Engineer: The target is a DUF961 domain-containing protein from Bacilli.

Target sequence: MKYKLNLNNLLSTATEPTTKFIYENGEKTEKISGYAYRLLDLEFGEPVIVVLPKLKEIPVSTYVNVVNAIGTPYKNQNGAVLMSIKADDIRKAN

Starting nanobody, numbered sequentially: EVQLVESGGGLVQAGGSLRLSCAASGFTVSDNVMGWYRQAPGKQRVVVASILRDGGTHYPDSVKGRFTISRDNAKNTVYLQMNSLKPEDTAVYYCAKVDEELARFTHWGQGTQVTVSS

Folding the sequences together gives this model.
Amino acid sequence: MKYKLNLNNLLSTATEPTTKFIYENGEKTEKISGYAYRLLDLEFGEPVIVVLPKLKEIPVSTYVNVVNAIGTPYKNQNGAVLMSIKADDIRKAN
Amino acid sequence: EVQLVESGGGLVQAGGSLRLSCAASGFTVSDNVMGWYRQAPGKQRVVVASILRDGGTHYPDSVKGRFTISRDNAKNTVYLQMNSLKPEDTAVYYCAKVDEELARFTHWGQGTQVTVSS
């Protein structure tokens, strides 16, 4: 099940985006699935990872909004339910 | 060594005001994103004000117009002016520094108690 998320006024950070690859049969392929951006939710002081389909340069230390964020829940190895977040874009707020 | 020391908390009647201070050492407050957070008993710690390196500020709706974050670069200190206080503002208030390379808060003060009586 997918959830529309409202992710506004997050802090863009100095971290570089991470290239995500498609895995087949537990093996990493050379196909790119997206680019993971590490943002900071200042409301709770929590990191938020958002995956974009294309690499985009965003300015650091500024407020940003995440466009069309969709969360997909999944279970990790410990049975905890986490949220995978994909979005169309990350834009400067205002 | 990074240190943050909050002060200025206390007991105040509803409608009153308090000014909190966060004295910082080991880094320059104006070079960093800084925030004020609060935590009431049994509740999650949440932001009440943030200030960017360029001086831009942000407040949640629950405190907007009542709380003001500011800084004094000569004293290396961050302030939170709290006006029109309500009983629901009762909490421990924390000053925090963001580490933008780690994308998380890495340093928190010990907190200062604010209690607003009806």

Analyst: All structures and binding effects here are computed predictions, not experimental measurements.

Engineer: What do L to I at position 52 and R to K at position 104 do for the binder?

Analyst: They are predicted to be helpful, and this design becomes the template for further mutations. In CDR2, I52 rests against target Y63, as leucine does. In CDR3, R104 sits near target R38, while K104 only grazes target L40, G45 and P47. Relief of charge repulsion may contribute, as may new hydrogen bonds from binder S50 and G56 to Y63.

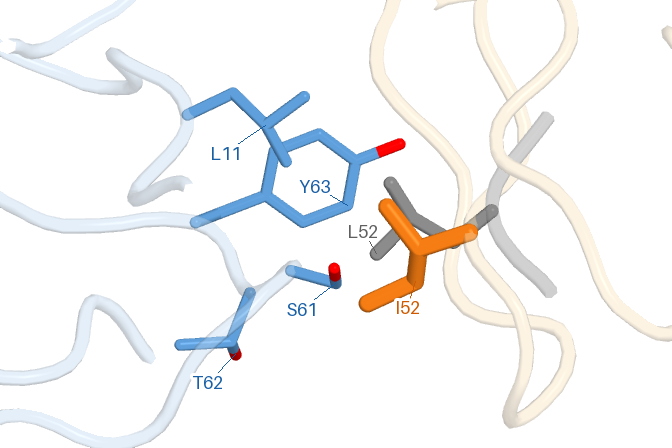
L to I at position 52, with the old side chain gray, the new one orange, and target L11, S61, T62 and Y63 blue. Throughout, dashed lines are the polar contacts of just the one model drawn; the discussion ignores those that don't recur across predictions.

Engineer: What about V to W at position 33 and A to G at position 103?

Analyst: That design is far less likely to bind, by the model, and has no reliable pose. In the template, V33 touches target L11, and A103 touches target R38 and P47. Tryptophan may crowd its site, while glycine removes a methyl group and may loosen CDR3.

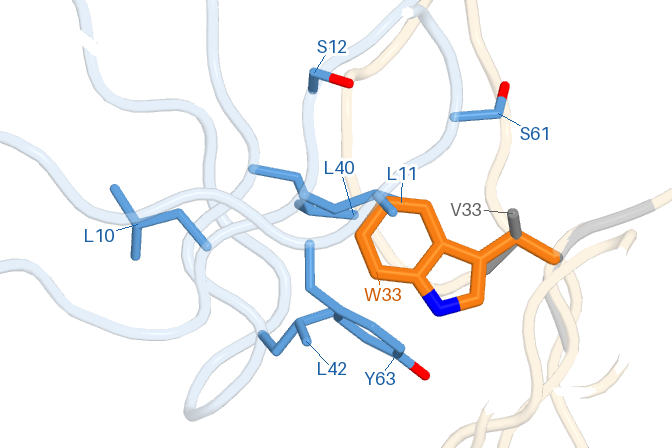
V to W at position 33, overlaid on the template pose near target L11, L40 and Y63.

Engineer: And H to L at position 58 with L to E at position 102?

Analyst: The pair is predicted to be harmless but no improvement, so the template stays. Binder L58 keeps histidine's contacts with target N9 and Y63. Binder E102 loses a backbone hydrogen bond to target R38 and forms no salt bridge, despite their opposite charges.

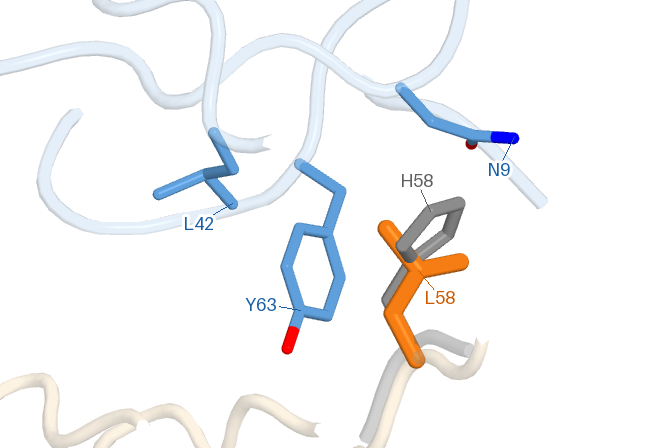
H to L at position 58, beside target N9, L42 and Y63.

Engineer: How about V to I at position 33 and H to N at position 58?

Analyst: Together they are predicted to stabilize the complex, and both join the template. In CDR1, the longer I33 keeps target L11 and reaches S61. Binder N58 gives up target N9 but adds a backbone hydrogen bond with Y63, and binder E100 gains contacts with target T13. Either mutation could be responsible.

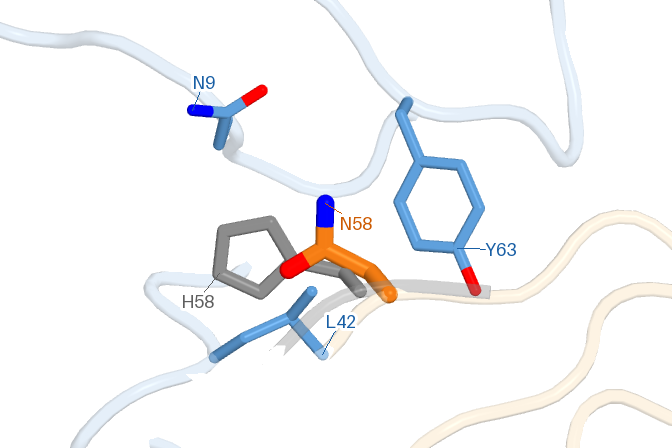
H to N at position 58, near target N9, L42 and Y63.

Engineer: What follows from D to T at position 31 and E to Q at position 100?

Analyst: Binding is about as likely as before, by the model, and neither is kept. Binder position 31 makes no lasting contact either way. Q100 retains a backbone hydrogen bond to target T13 but loses glutamate's bonds to target A14 and S61, which suggests those are dispensable.

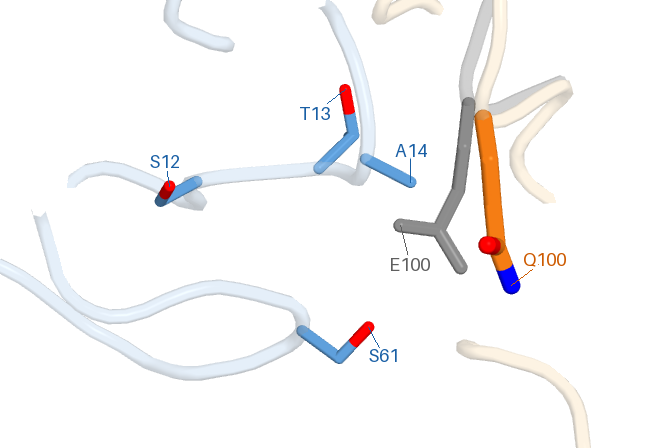
E to Q at position 100, beside target T13, A14 and S61.

Engineer: Suppose we take I to V at position 33 and K to F at position 104?

Analyst: That is predicted to be very harmful. Binder V33 keeps target L11 but loses S61, and binder E100 loses target T13. F104 only brushes target L40 and G45, like lysine, so its ring may be left exposed. These modest changes don't fully explain so large a drop.

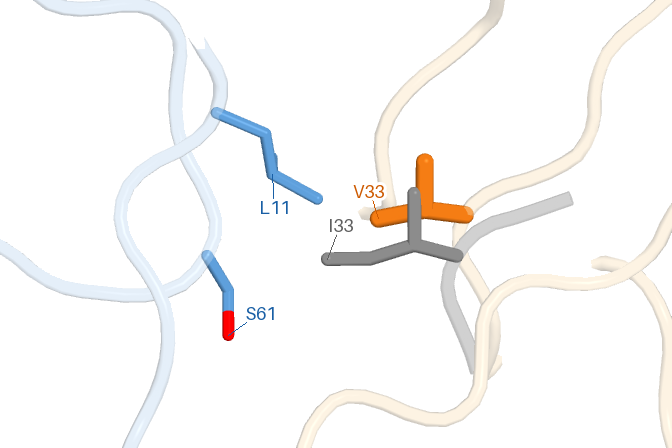
I to V at position 33, with target L11 and S61.

Engineer: What about L to D at position 102 and A to D at position 103?

Analyst: They are predicted to destabilize the complex severely, leaving no dependable pose. The template's L102 backbone hydrogen-bonds to target R38, and its A103 lies against that arginine. Aspartates might seem to suit R38, but burying a charge in alanine's place could cost more than the attraction returns.

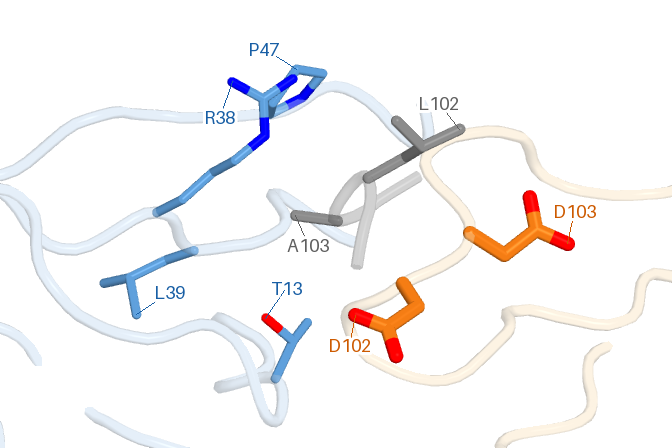
L to D at position 102 and A to D at position 103, overlaid on the template pose near target R38 and P47.

Engineer: And I to L at position 52 with E to Q at position 100?

Analyst: This design is more likely to bind, by the model, and becomes the template. The restored L52 trades target T62 for L11 and keeps Y63. Binder Q100 loses target S61 but bonds backbone to backbone with A14, while binder E101 gains packing on target A14 and hydrogen bonds to T15. Since Q100 brings no gain alongside binder T31, its effect may depend on context, or leucine may supply the benefit.

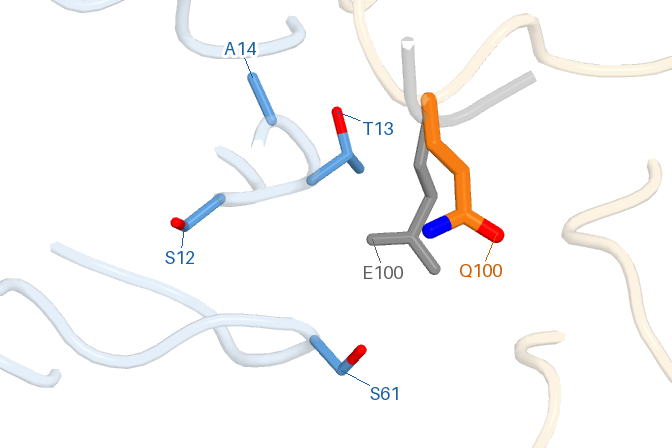
E to Q at position 100, among target S12, T13, A14 and S61.

Engineer: How do E to T at position 101 and A to I at position 103 fare?

Analyst: They are predicted to be highly harmful, and the binder cannot be placed with confidence. Threonine may be too short to reproduce E101's bonds to target T15. Binder A103 nestles against target R38, L39 and L40, where a branched isoleucine may not fit.

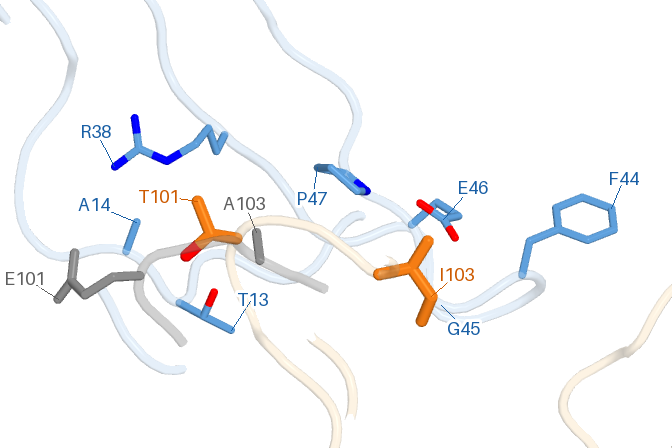
E to T at position 101 and A to I at position 103, overlaid on the template pose near target A14 and R38.

Engineer: What of A to W at position 103 and K to Y at position 104?

Analyst: By the model, binding becomes much less likely, with no trustworthy pose. Tryptophan probably overfills alanine's site. The template's K104 now touches target P47 and forms a salt bridge with target E46, a charge pairing that tyrosine cannot supply.

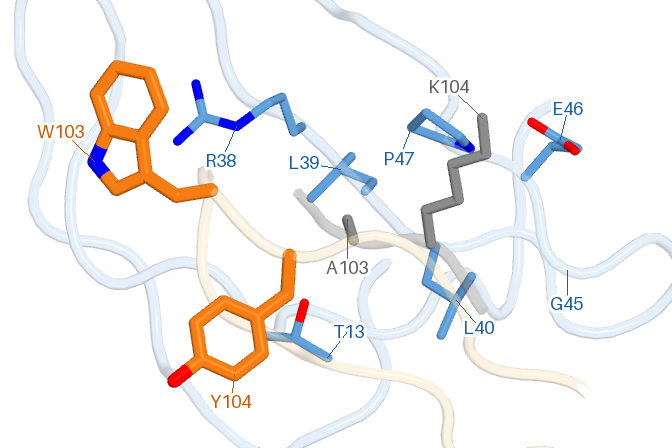
A to W at position 103 and K to Y at position 104, overlaid on the template pose near target R38, L40 and E46.

Engineer: And L to Y at position 102 with K to I at position 104?

Analyst: These are predicted to destabilize the complex greatly, and the pose shifts. Binder Y102 hardly engages target R38. I104 lies against target R38 and P47 but loses the E46 salt bridge, and binder L52 leaves target Y63. The new packing apparently cannot offset the losses.

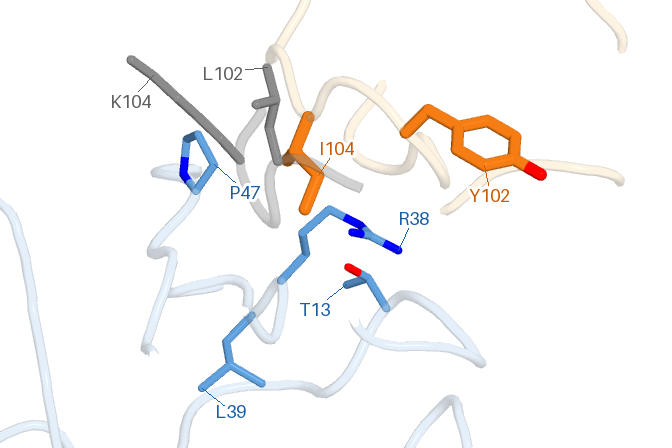
L to Y at position 102 and K to I at position 104, with the old binder overlaid on the new pose near target R38 and P47.

Engineer: What happens with L to I at position 52 and F to Y at position 105?

Analyst: The combination is predicted to be very harmful. Binder I52 swaps target L11 for T62. Y105 keeps target L40 but loses L42 and the backbone bond with G45. Isoleucine is tolerated in earlier templates, so I suspect tyrosine's hydroxyl suits this nonpolar patch poorly, though its effect isn't isolated.

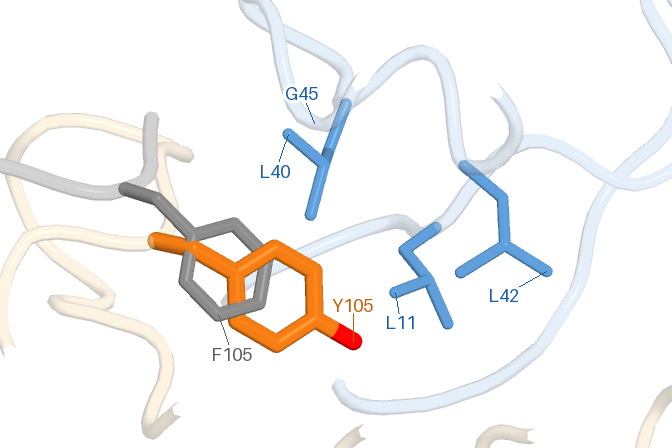
F to Y at position 105, beside target L40, L42 and G45.

Engineer: How about R to Y at position 53 and A to Y at position 103?

Analyst: The nanobody is far less likely to bind, by the model, and its placement is uncertain. Binder R53 only skims target S61, so the likelier problem is a large ring in A103's close quarters against target R38, L39 and L40.

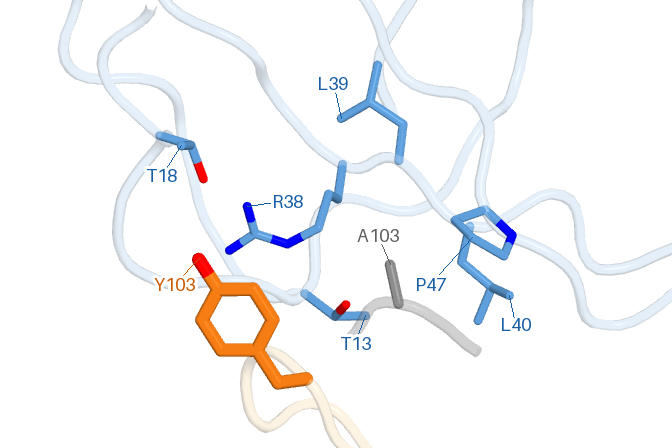
A to Y at position 103, overlaid on the template pose near target R38, L39 and L40.

Engineer: What do L to F at position 52 and E to Q at position 101 do?

Analyst: They are predicted to destabilize the complex strongly. Binder F52 still touches target L11 and Y63, but Q101 loses the hydrogen bonds to target T15 and R38. Neighboring Q100 also loses its backbone bond with target A14, suggesting that glutamate helps anchor this stretch of CDR3.

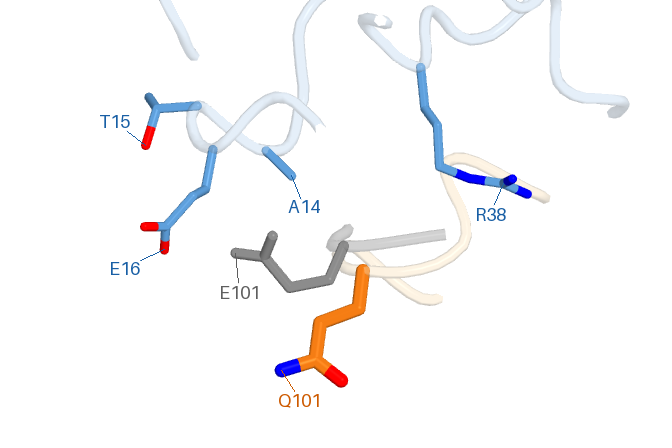
E to Q at position 101, near target A14, T15 and R38.

Engineer: And N to H at position 58 with L to F at position 102?

Analyst: That pair is predicted to be highly harmful. Both residues gain packing, H58 on target Y63 and F102 on target R38 and I49. However, binder L52 loses Y63, and binder E101 loses target A14 and its bond to the T15 backbone. The local gains may displace more valuable contacts.

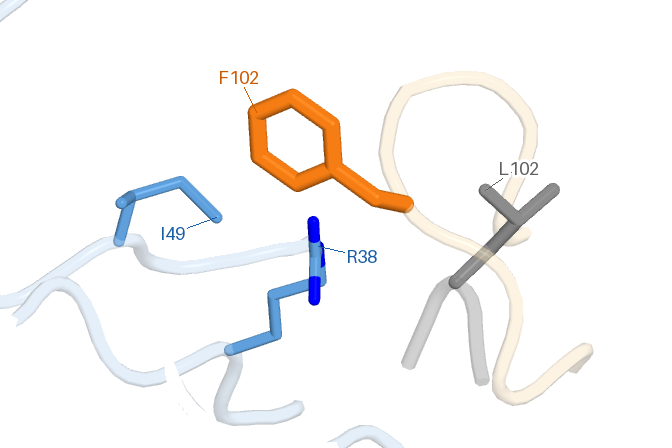
L to F at position 102, beside target R38 and I49.

Engineer: What about R to S at position 53 and L to M at position 102?

Analyst: Binding is much less likely, by the model. Binder S53 loses a faint contact with target S61, while M102 gains a backbone hydrogen bond to target R38. Binder Q100 and E101 both lose contacts with target A14, so a disturbed CDR3 may be the cause.

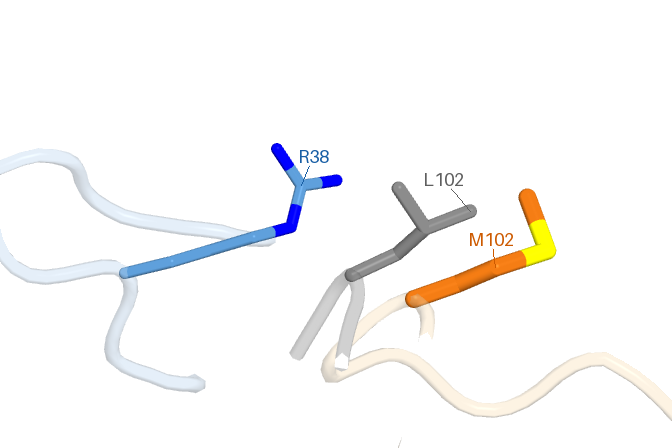
L to M at position 102, next to target R38.

Engineer: And L to Q at position 52 with N to G at position 58?

Analyst: They are predicted to destabilize the complex sharply, and no convincing pose emerges. Polar glutamine probably substitutes poorly for L52 against target L11 and Y63. Binder N58 only lightly touches target L42 and Y63, but glycine could make CDR2 too flexible.

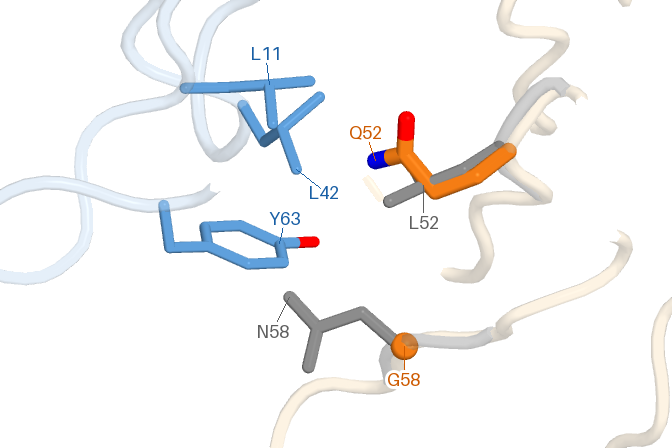
L to Q at position 52 and N to G at position 58, overlaid on the template pose near target L11, L42 and Y63.

Engineer: Which design comes out best?

Analyst: The current template, carrying V to I at position 33, H to N at position 58, E to Q at position 100 and R to K at position 104. By the model, it is far more likely to bind than the start, with moderate confidence in its interface.

Final sequence: EVQLVESGGGLVQAGGSLRLSCAASGFTVSDNIMGWYRQAPGKQRVVVASILRDGGTNYPDSVKGRFTISRDNAKNTVYLQMNSLKPEDTAVYYCAKVDQELAKFTHWGQGTQVTVSS

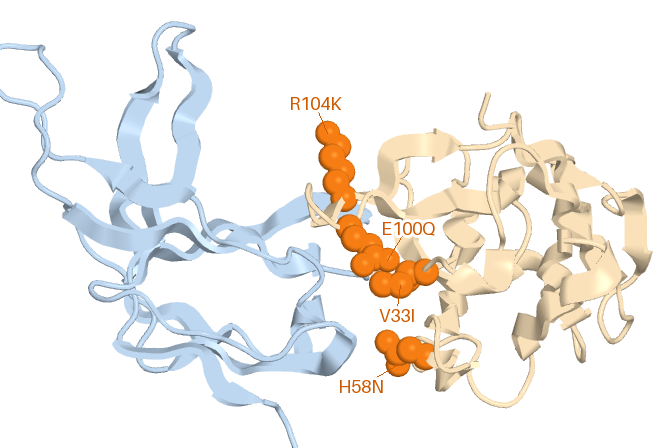
The final complex, with the target pale blue, the binder pale orange and side chains that differ from the start as orange spheres.

Engineer: So what does this target want from a binder?

Analyst: The predictions favor nonpolar side chains on its hydrophobic surface: binder I33 and L52 on target L11, L52 also on Y63, and binder V98 and F105 on target L40. The binder's framework residues Y37, Q44, V46 and V47 cover the target's L42 to F44 loop, though no design varies them.

In CDR3, they favor a backbone at position 100 that bonds to target T13 and A14, glutamate at 101 for target T15, a small alanine at 103, and lysine at 104 for target E46. They disfavor bulk, charge or glycine at 103, aromatics at 102, hydrophobic replacements at 104 and tyrosine at 105. Because the mutations come in pairs, each of these preferences remains an inference.